Nanobody substitutions against a Planctomycetota TRASH domain protein

The site on this target, a TRASH transcription regulator C-terminal archaeal domain-containing protein from Planctomycetota, posed a problem of mixed chemistry. Methionines and cysteines lay close to a loop glutamate and to an arginine and two lysines on a helix. A binder had to cover nonpolar, sulfur-rich surface without burying the neighbouring charges unpaired.

Target sequence: MPPQAVAQQQTMTHQPAVASSGGVINHKLCPVMGEPLGSMGDPVPVTVGGETLFVCCRGCVKKVKADPAKYFAIARNE

Starting nanobody (VHH): QVQLQESGGGLVQAGGSLRLSCAAAGRTDDIEAMGWFRQAPGKEREFVGTMNLDSGATYYADSVKGRFIISRDNAKNTVYLQMNSLKPEDTAVYYCAAGEHYRTRESYYDYWGQGTQVTVSS

The two are predicted to dock like this:
Amino acid sequence: MPPQAVAQQQTMTHQPAVASSGGVINHKLCPVMGEPLGSMGDPVPVTVGGETLFVCCRGCVKKVKADPAKYFAIARNE
Amino acid sequence: QVQLQESGGGLVQAGGSLRLSCAAAGRTDDIEAMGWFRQAPGKEREFVGTMNLDSGATYYADSVKGRFIISRDNAKNTVYLQMNSLKPEDTAVYYCAAGEHYRTRESYYDYWGQGTQVTVSS
């Protein structure tokens, strides 16, 4: 979920369990390619089951959606 | 199922220019990138540059940055490589490639043209 409550979202870190508002995993490498995010353009977010990871290109989105458990585990364990 | 056809290769003097074209046909809806690789005699094929077909962004190898420009037509089924300030070191067979990933490694490109020879004389 996105963030949602009012006005609140850029500076907001304010609400209940940080984990739900921070369903975004912090990682620096594309879990599909192993290459640095941002090296050839803005990272692309992929959200599955309330969690979000980032990939380096649109082609990687398809791979993550085909096997989310694998790639979310890679992103978490970076 | 993508077919790629290069054209525009030839012989040119150092300092000159050439424009290569690559026309794509077939099912292109999954193609994120079209780019160029080259292979000089006795050397491995190397990345030259590529274009993100969604955004139009381009990325180049250091050896050609500032001299080569990738562009496309409005239909986005043809990509061009404008090669300026050519050097004898640019002599190679140039290949058009297409793939699902906007990246630089040739393993990410599934479709390849036949290649077109560019020869730069000193």
């Amino acid at each position: 979920m996105p963030p949602q409550a009012v006005a609140q979202q850029q500076t907001m870190t304010h609400q209940p369990a940080v984990a739900s508002s921070g369903g975004v995993i912090n990682h620096k490498l594309c879990p599909v390619m192993g290459e640095p995010l941002g090296s050839m353009g803005d990272p692309v977010p992929v959200t599955v089951g309330g969690e979000t990871l980032f990939v380096c290109c649109r082609g990687c989105v398809k791979k993550v959606k085909a096997d989310p458990a694998k790639y979310f585990a890679i992103a978490r364990n970076e | 199922q993508v077919q790629l056809q290069e054209s525009g290769g030839g012989l040119v003097q150092a300092g000159g220019s050439l424009r290569l074209s690559c026309a794509a046909a077939g099912r292109t809806d999954d193609i994120e990138a079209m780019g160029w690789f080259r292979q000089a005699p006795g050397k491995e094929r190397e990345f030259v540059g590529t274009m993100n077909l969604d955004s139009g962004a381009t990325y180049y190898a250091d050896s050609v940055k500032g001299r080569f420009i990738i562009s496309r037509d409005n239909a986005k089924n043809t990509v061009y490589l404008q090669m300026n300030s050519l050097k004898p070191e640019d002599t190679a067979v140039y290949y058009c490639a297409a793939g699902e990933h906007y990246r630089t490694r040739e393993s990410y490109y599934d479709y390849w043209g036949q290649g077109t020879q560019v020869t730069v004389s000193s």

All structures and effects on binding described here were computed, and none was measured. Residues are numbered sequentially along each chain, not by an antibody scheme. Each step altered the nanobody baseline, meaning the best design up to that point.

Step 1. S107->E placed an acid at a CDR3 position where serine had made no lasting contact with the target. Predicted binding was essentially unchanged, and the starting design remained the baseline. The glutamate found no partner either, and the loss of a backbone hydrogen bond from binder I31 to target R58 carried no evident cost.

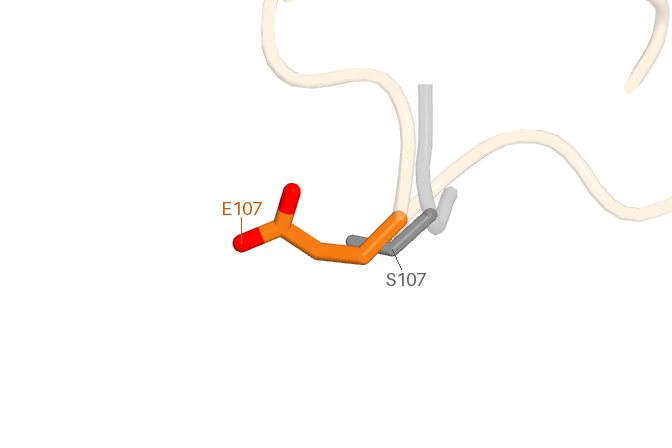
S107->E, with the old side chain gray and the new one orange; target residues, blue in these close-ups, are too distant to appear here. These views use one predicted model apiece and draw its polar contacts as dashes; the text goes by what most predictions agree on, which may be fewer bonds.

Step 2. I31->T changed a CDR1 residue whose backbone hydrogen-bonded to target R58. The variant ranked higher and became the baseline. T31 only grazed that arginine, while the backbone of binder D29 gained a hydrogen bond to it. The smaller, more polar side chain may have let the loop settle differently.

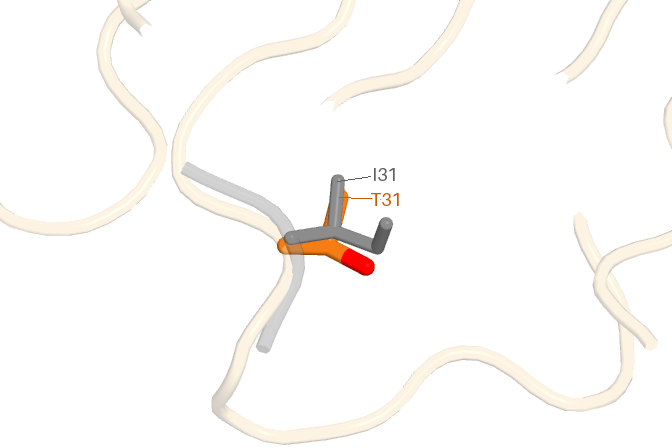
I31->T in CDR1, with no target residue near enough to draw.

Step 3. E32->V and R103->S were made together. In CDR1, E32 had rested on target C57 and R58 and hydrogen-bonded to the backbone of R58 and G59. In CDR3, R103 had lain against target E35, M40 and C56, with a salt bridge to E35 and a hydrogen bond to S39. The modelled interface improved, and both substitutions were kept. Binder V32 preserved the packing, whereas S103 only brushed target M33 and M40. Binder Y102 now reached target C57 and bonded to the M40 backbone, and binder R105 bonded to the target M33 backbone. Removing the long arginine may have let CDR3 sit closer, although neither substitution was tested alone.

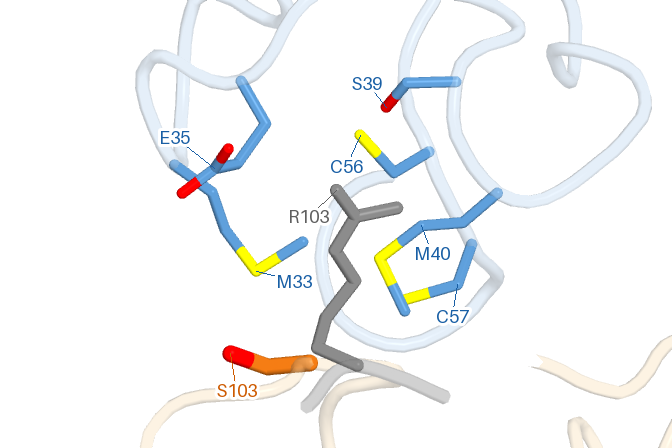
R103->S among target M33, E35, S39, M40, C56 and C57.

Step 4. D29->N was paired with Y102->T. The D29 backbone had bonded to target R58, and Y102 had covered target M40 and C57 while hydrogen-bonding to the M40 backbone. Predicted affinity was lower, so the baseline stood. N29 kept its bond, but T102 retained only the packing against M40. Binder T31, T104 and R105 also lost contacts, though N52 and H101 gained bonds to the target backbone. Threonine was probably too short to replace the tyrosine, but a cost from position 29 could not be excluded.

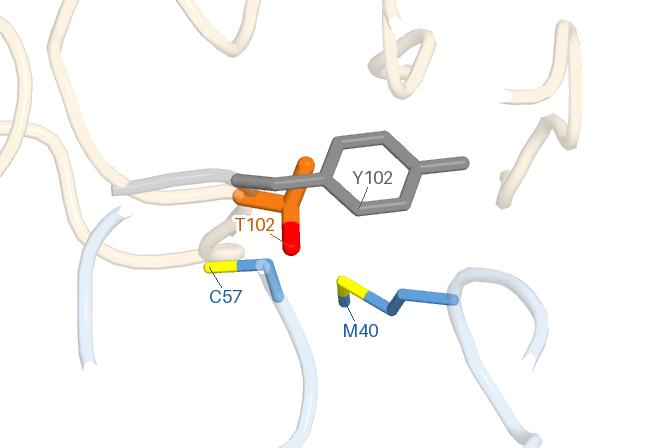
Y102->T beside target M40 and C57.

Step 5. T104->H replaced a CDR3 threonine that leaned on target M40. Predicted binding was improved, and the histidine was carried forward. H104 lay against target E35 and hydrogen-bonded to it, plausibly giving that carboxylate a partner in place of the arginine removed in step 3.

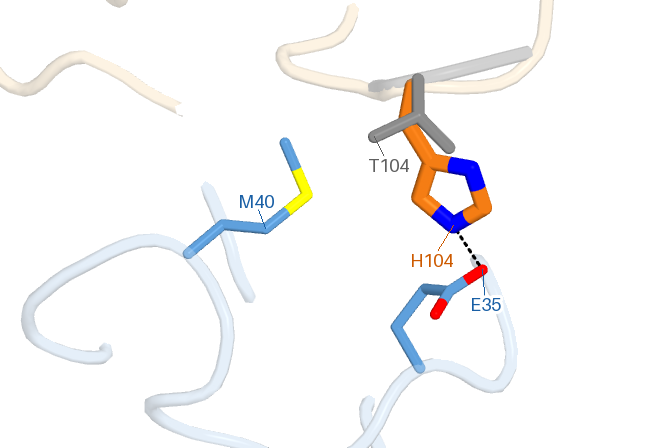
T104->H with target E35 and M40.

Step 6. Y108->F removed the hydroxyl from a CDR3 ring that sat against target M33. This design ranked lower and was set aside. F108 still covered the methionine, so the contacts did not explain the preference for tyrosine.

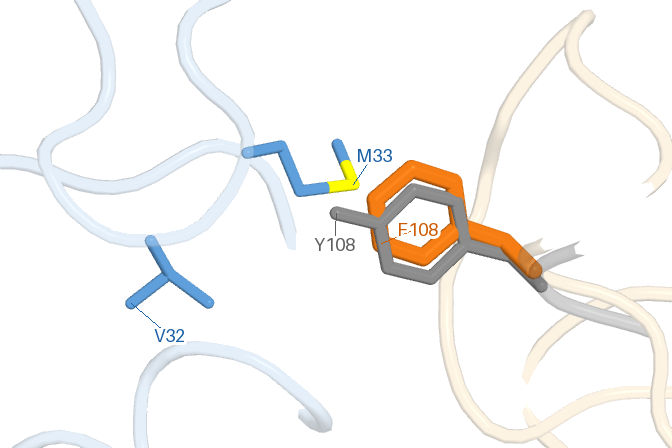
Y108->F next to target V32 and M33.

Step 7. S103->G deleted a side chain in only light contact with target M33 and M40. Predicted affinity was much lower, and serine stayed. The complex could not be modelled with confidence. Since glycine allows many more backbone conformations, the serine may have mattered more for the shape of CDR3 than for its contacts.

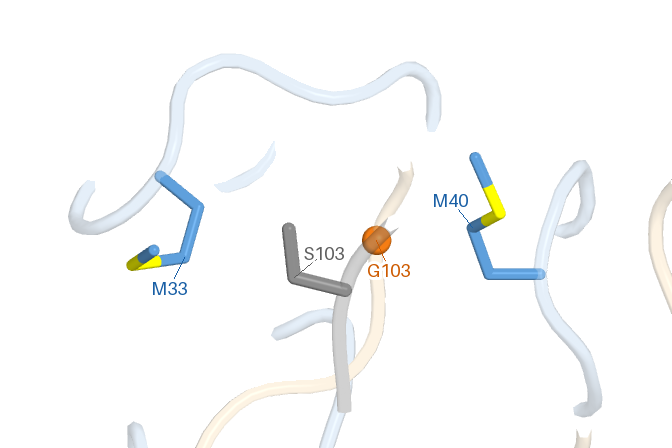
S103->G near target M33 and M40.

Step 8. T50->I in CDR2 accompanied H101->Y in CDR3. T50 had just reached target M40, and H101 had lain across target M33, G59 and C60. The modelled interface deteriorated sharply, and neither was kept. I50 pressed on M40 and Y101 added target C57, but two hydrogen bonds disappeared: binder Y102 to the target M40 backbone, and binder H104 to target E35. Extra bulk at either position may have displaced CDR3.

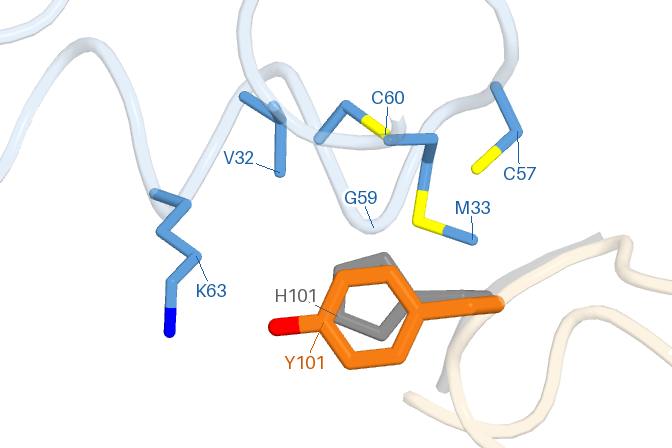
H101->Y against target V32, M33, C57, G59, C60 and K63.

Step 9. R105->L and Y108->L put two leucines into CDR3. R105 had formed a salt bridge with target E35 and a hydrogen bond to the backbone of target M33, the residue beneath Y108. The pair ranked far lower and was dropped. The leucines made only glancing contact with E35 and M33 respectively, and binder H104 lost its bond to E35. The likely cost was the loss of polar partners and aromatic cover together.

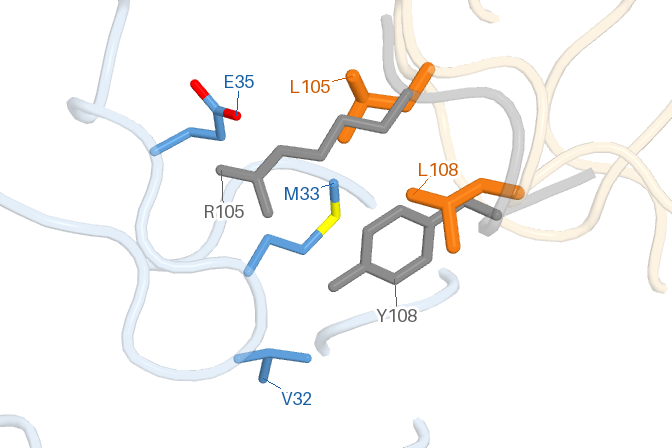
R105->L and Y108->L with target V32, M33 and E35.

Step 10. Y59->M exchanged a CDR2 ring that lay against target M40 for a flexible thioether chain. Predicted binding was greatly reduced, and tyrosine was retained. No reliable binding geometry emerged. Nonpolar character alone was apparently insufficient, perhaps because a flat aromatic face suits a methionine sulfur particularly well.

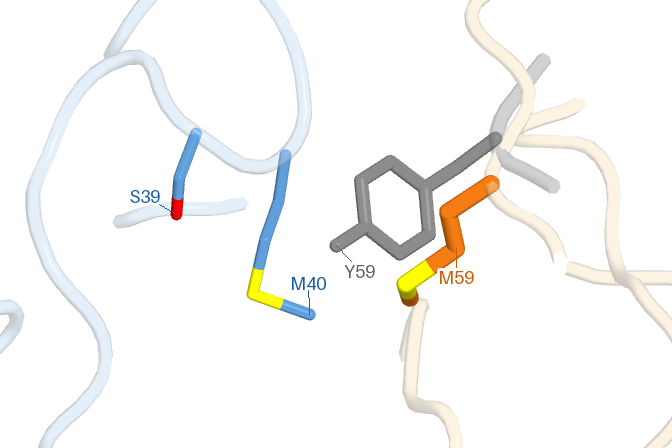
Y59->M beside target S39 and M40.

Step 11. Y59->R and Y108->D introduced charges in place of the tyrosines covering target M40 and M33. The combination was expected to reduce affinity severely and was not adopted. The nanobody's placement became uncertain. Charged groups are generally poor neighbours for methionine, though the share of each substitution was unknown.

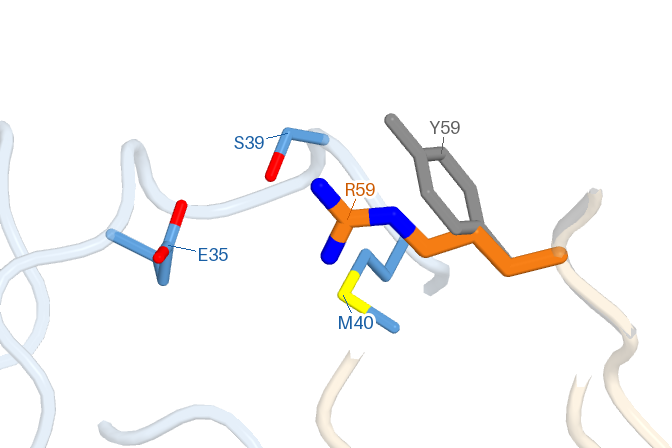
Y59->R laid onto the earlier design's pose, with target E35, S39 and M40.

Step 12. D30->K reversed a CDR1 charge that had paired with target K62, and T50->R lengthened a residue at the edge of target M40. The variant ranked far below the baseline and was discarded. It gave no dependable model of the complex. Repulsion from the target lysine and crowding near the methionine were both plausible causes.

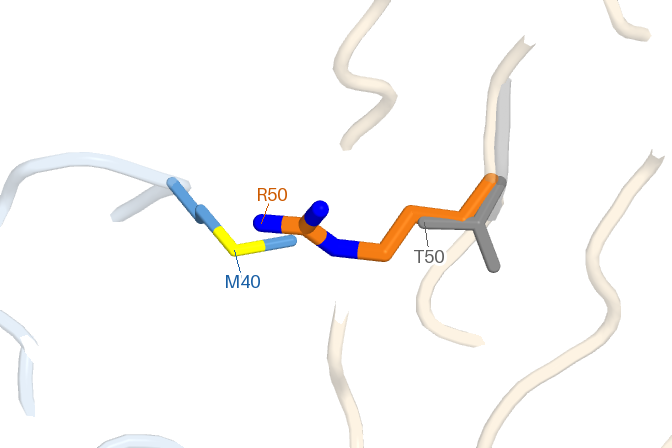
T50->R superimposed on the earlier design's pose, near target M40.

Step 13. Y59->E put an acid in place of the ring against target M40. Predicted affinity fell steeply, and the baseline held. Again no bound arrangement could be trusted. With both a nonpolar and an acidic chain faring badly as single substitutions, loss of the tyrosine itself was the simplest explanation.

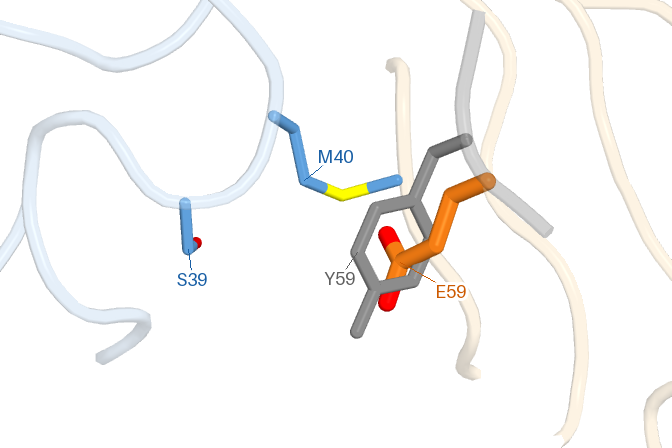
Y59->E with target S39 and M40.

Step 14. D29->E was combined with R105->L. D29 had bonded through its backbone to target R58, and R105 had engaged target E35 and the M33 backbone. The modelled interface deteriorated, and the pair was left behind. E29 and L105 merely skimmed R58 and E35 respectively, so polar bonds were lost in both loops, and either loss could have been responsible.

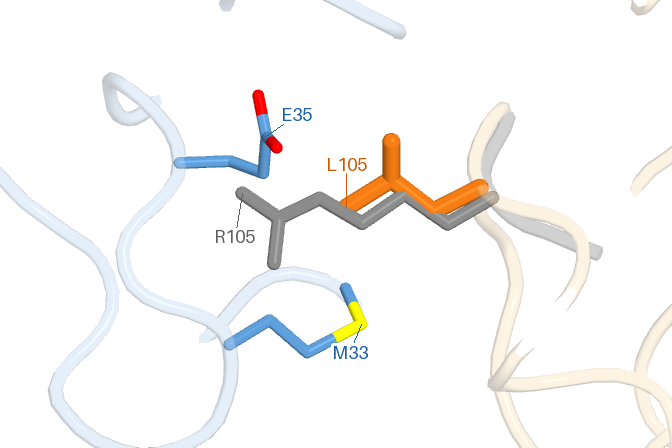
R105->L near target M33 and E35.

Step 15. E100->M and Y102->S altered two CDR3 residues. E100 had formed a salt bridge with target K62, while Y102 had contacted target C57 and M40, including the M40 backbone. Predicted binding was much reduced, and neither substitution was retained. The complex was too uncertain for contacts to be assigned. The result agreed with step 4 on the value of Y102, but both steps included a second substitution.

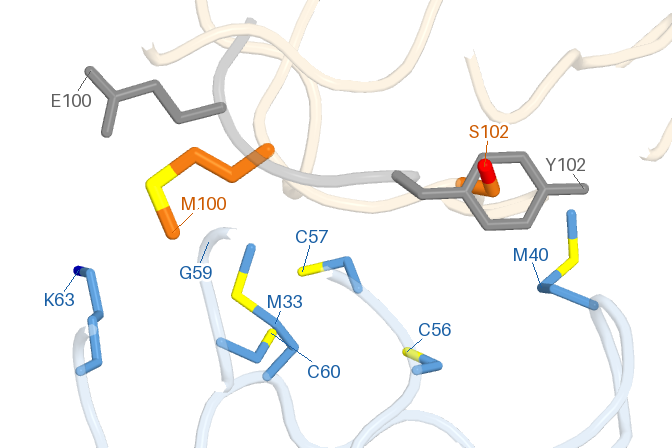
E100->M and Y102->S with target M33, M40, C56, C57, G59, C60 and K63.

Step 16. S103->G came with R105->K. The serine had lightly touched target M33 and M40, and the arginine had bonded to target E35 and the M33 backbone. This variant ranked far lower, leaving the baseline in place. No convincing complex was obtained. Glycine alone had done the same in step 7, so little could be inferred about lysine.

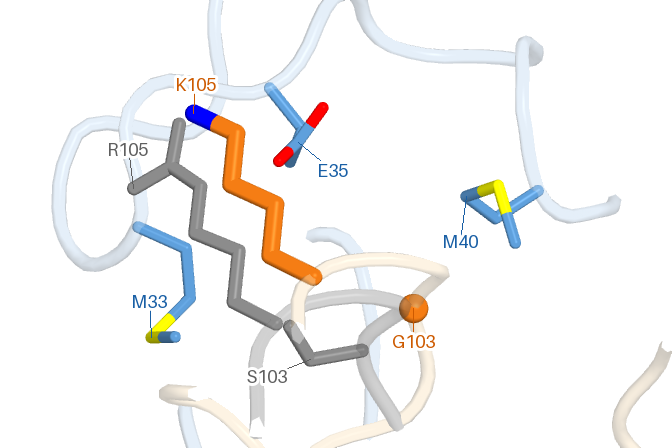
R105->K and S103->G with target M33, E35 and M40.

Step 17. A57->S changed a CDR2 residue on the fringe of target M40, and H101->F changed the ring lying over target M33, G59 and C60. Together they were expected to enhance affinity, and both entered the baseline. S57 remained peripheral, while F101 kept the histidine's contacts and added target C57 and K63. Broader nonpolar packing made phenylalanine the likelier contributor, though it was not isolated. Tyrosine had also reached C57 in step 8, which suggested that its hydroxyl or the accompanying I50 had been the liability there.

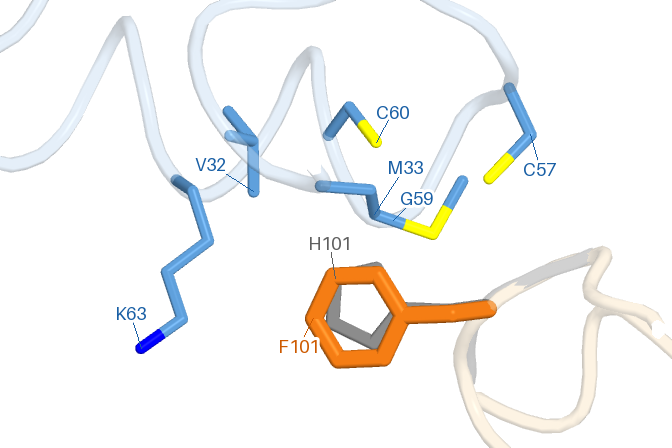
H101->F against target V32, M33, C57, G59, C60 and K63.

Step 18. T50->S took a methyl group from a residue in marginal contact with target M40. Predicted affinity was far lower, and threonine stayed. S50 had no persistent target contact, but so small a loss hardly explained the size of the effect. The branched threonine may have supported neighbouring binder side chains.

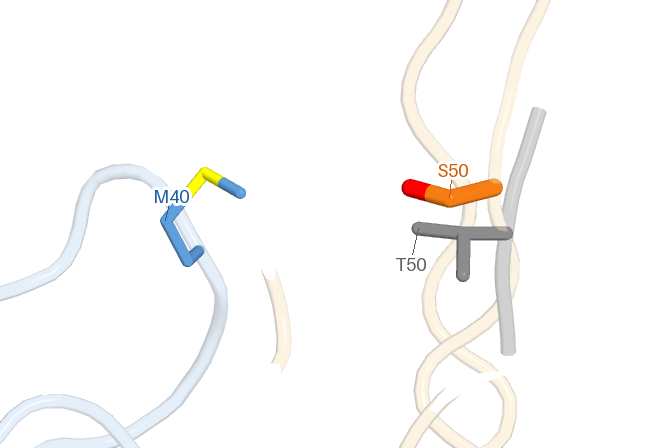
T50->S near target M40.

Step 19. D54->A was made with the reversion F101->H. In CDR2, D54 had lain against target R58 in a salt bridge, and F101 had spanned target M33, C57, G59, C60 and K63. The design ranked much lower and was not kept. Its binding mode could not be established. Because histidine had been tolerated in earlier baselines, the missing salt bridge was the stronger suspect, although reduced packing may have added to it.

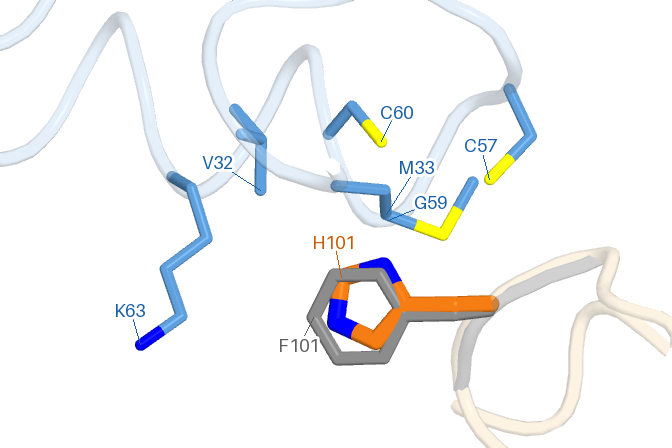
F101->H laid onto the earlier design's pose, with target V32, M33, C57, G59, C60 and K63.

The best design was the baseline from step 17, carrying I31->T, E32->V, A57->S, H101->F, R103->S and T104->H. It ranked far higher than the starting nanobody, and its interface was predicted with confidence.

Final sequence: QVQLQESGGGLVQAGGSLRLSCAAAGRTDDTVAMGWFRQAPGKEREFVGTMNLDSGSTYYADSVKGRFIISRDNAKNTVYLQMNSLKPEDTAVYYCAAGEFYSHRESYYDYWGQGTQVTVSS

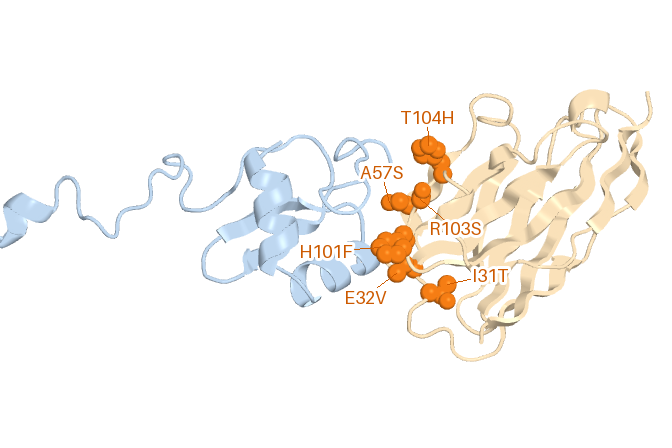
The final complex, with the target pale blue, the binder pale orange and the side chains that differ from the start as orange spheres.

Against this target, the predictions favored aromatic cover for the sulfur-rich surface. Binder Y59 and Y102 lay on target M40, with Y102 also bonding to its backbone. Binder F101 and Y108 lay on target M33, with F101 extending across C57 to the helix. Complementary charges surrounded this patch: binder D54 with target R58, binder D30 with target K62, and binder R105 with target E35. CDR1 further held target R58 through the backbones of D29 and T31 and the packing of binder V32.

The predictions also favored threonine at binder position 50 and serine at 103, despite their scant contacts, and histidine at 104, although its bond to target E35 was not among the final contacts. The single substitutions to avoid were glycine at 103, serine at 50, phenylalanine at 108 and flexible chains in place of Y59. On the weaker evidence of paired substitutions, the predictions also disfavored bulk at 50, a short residue at 102 and removal of the binder's salt-bridging charges.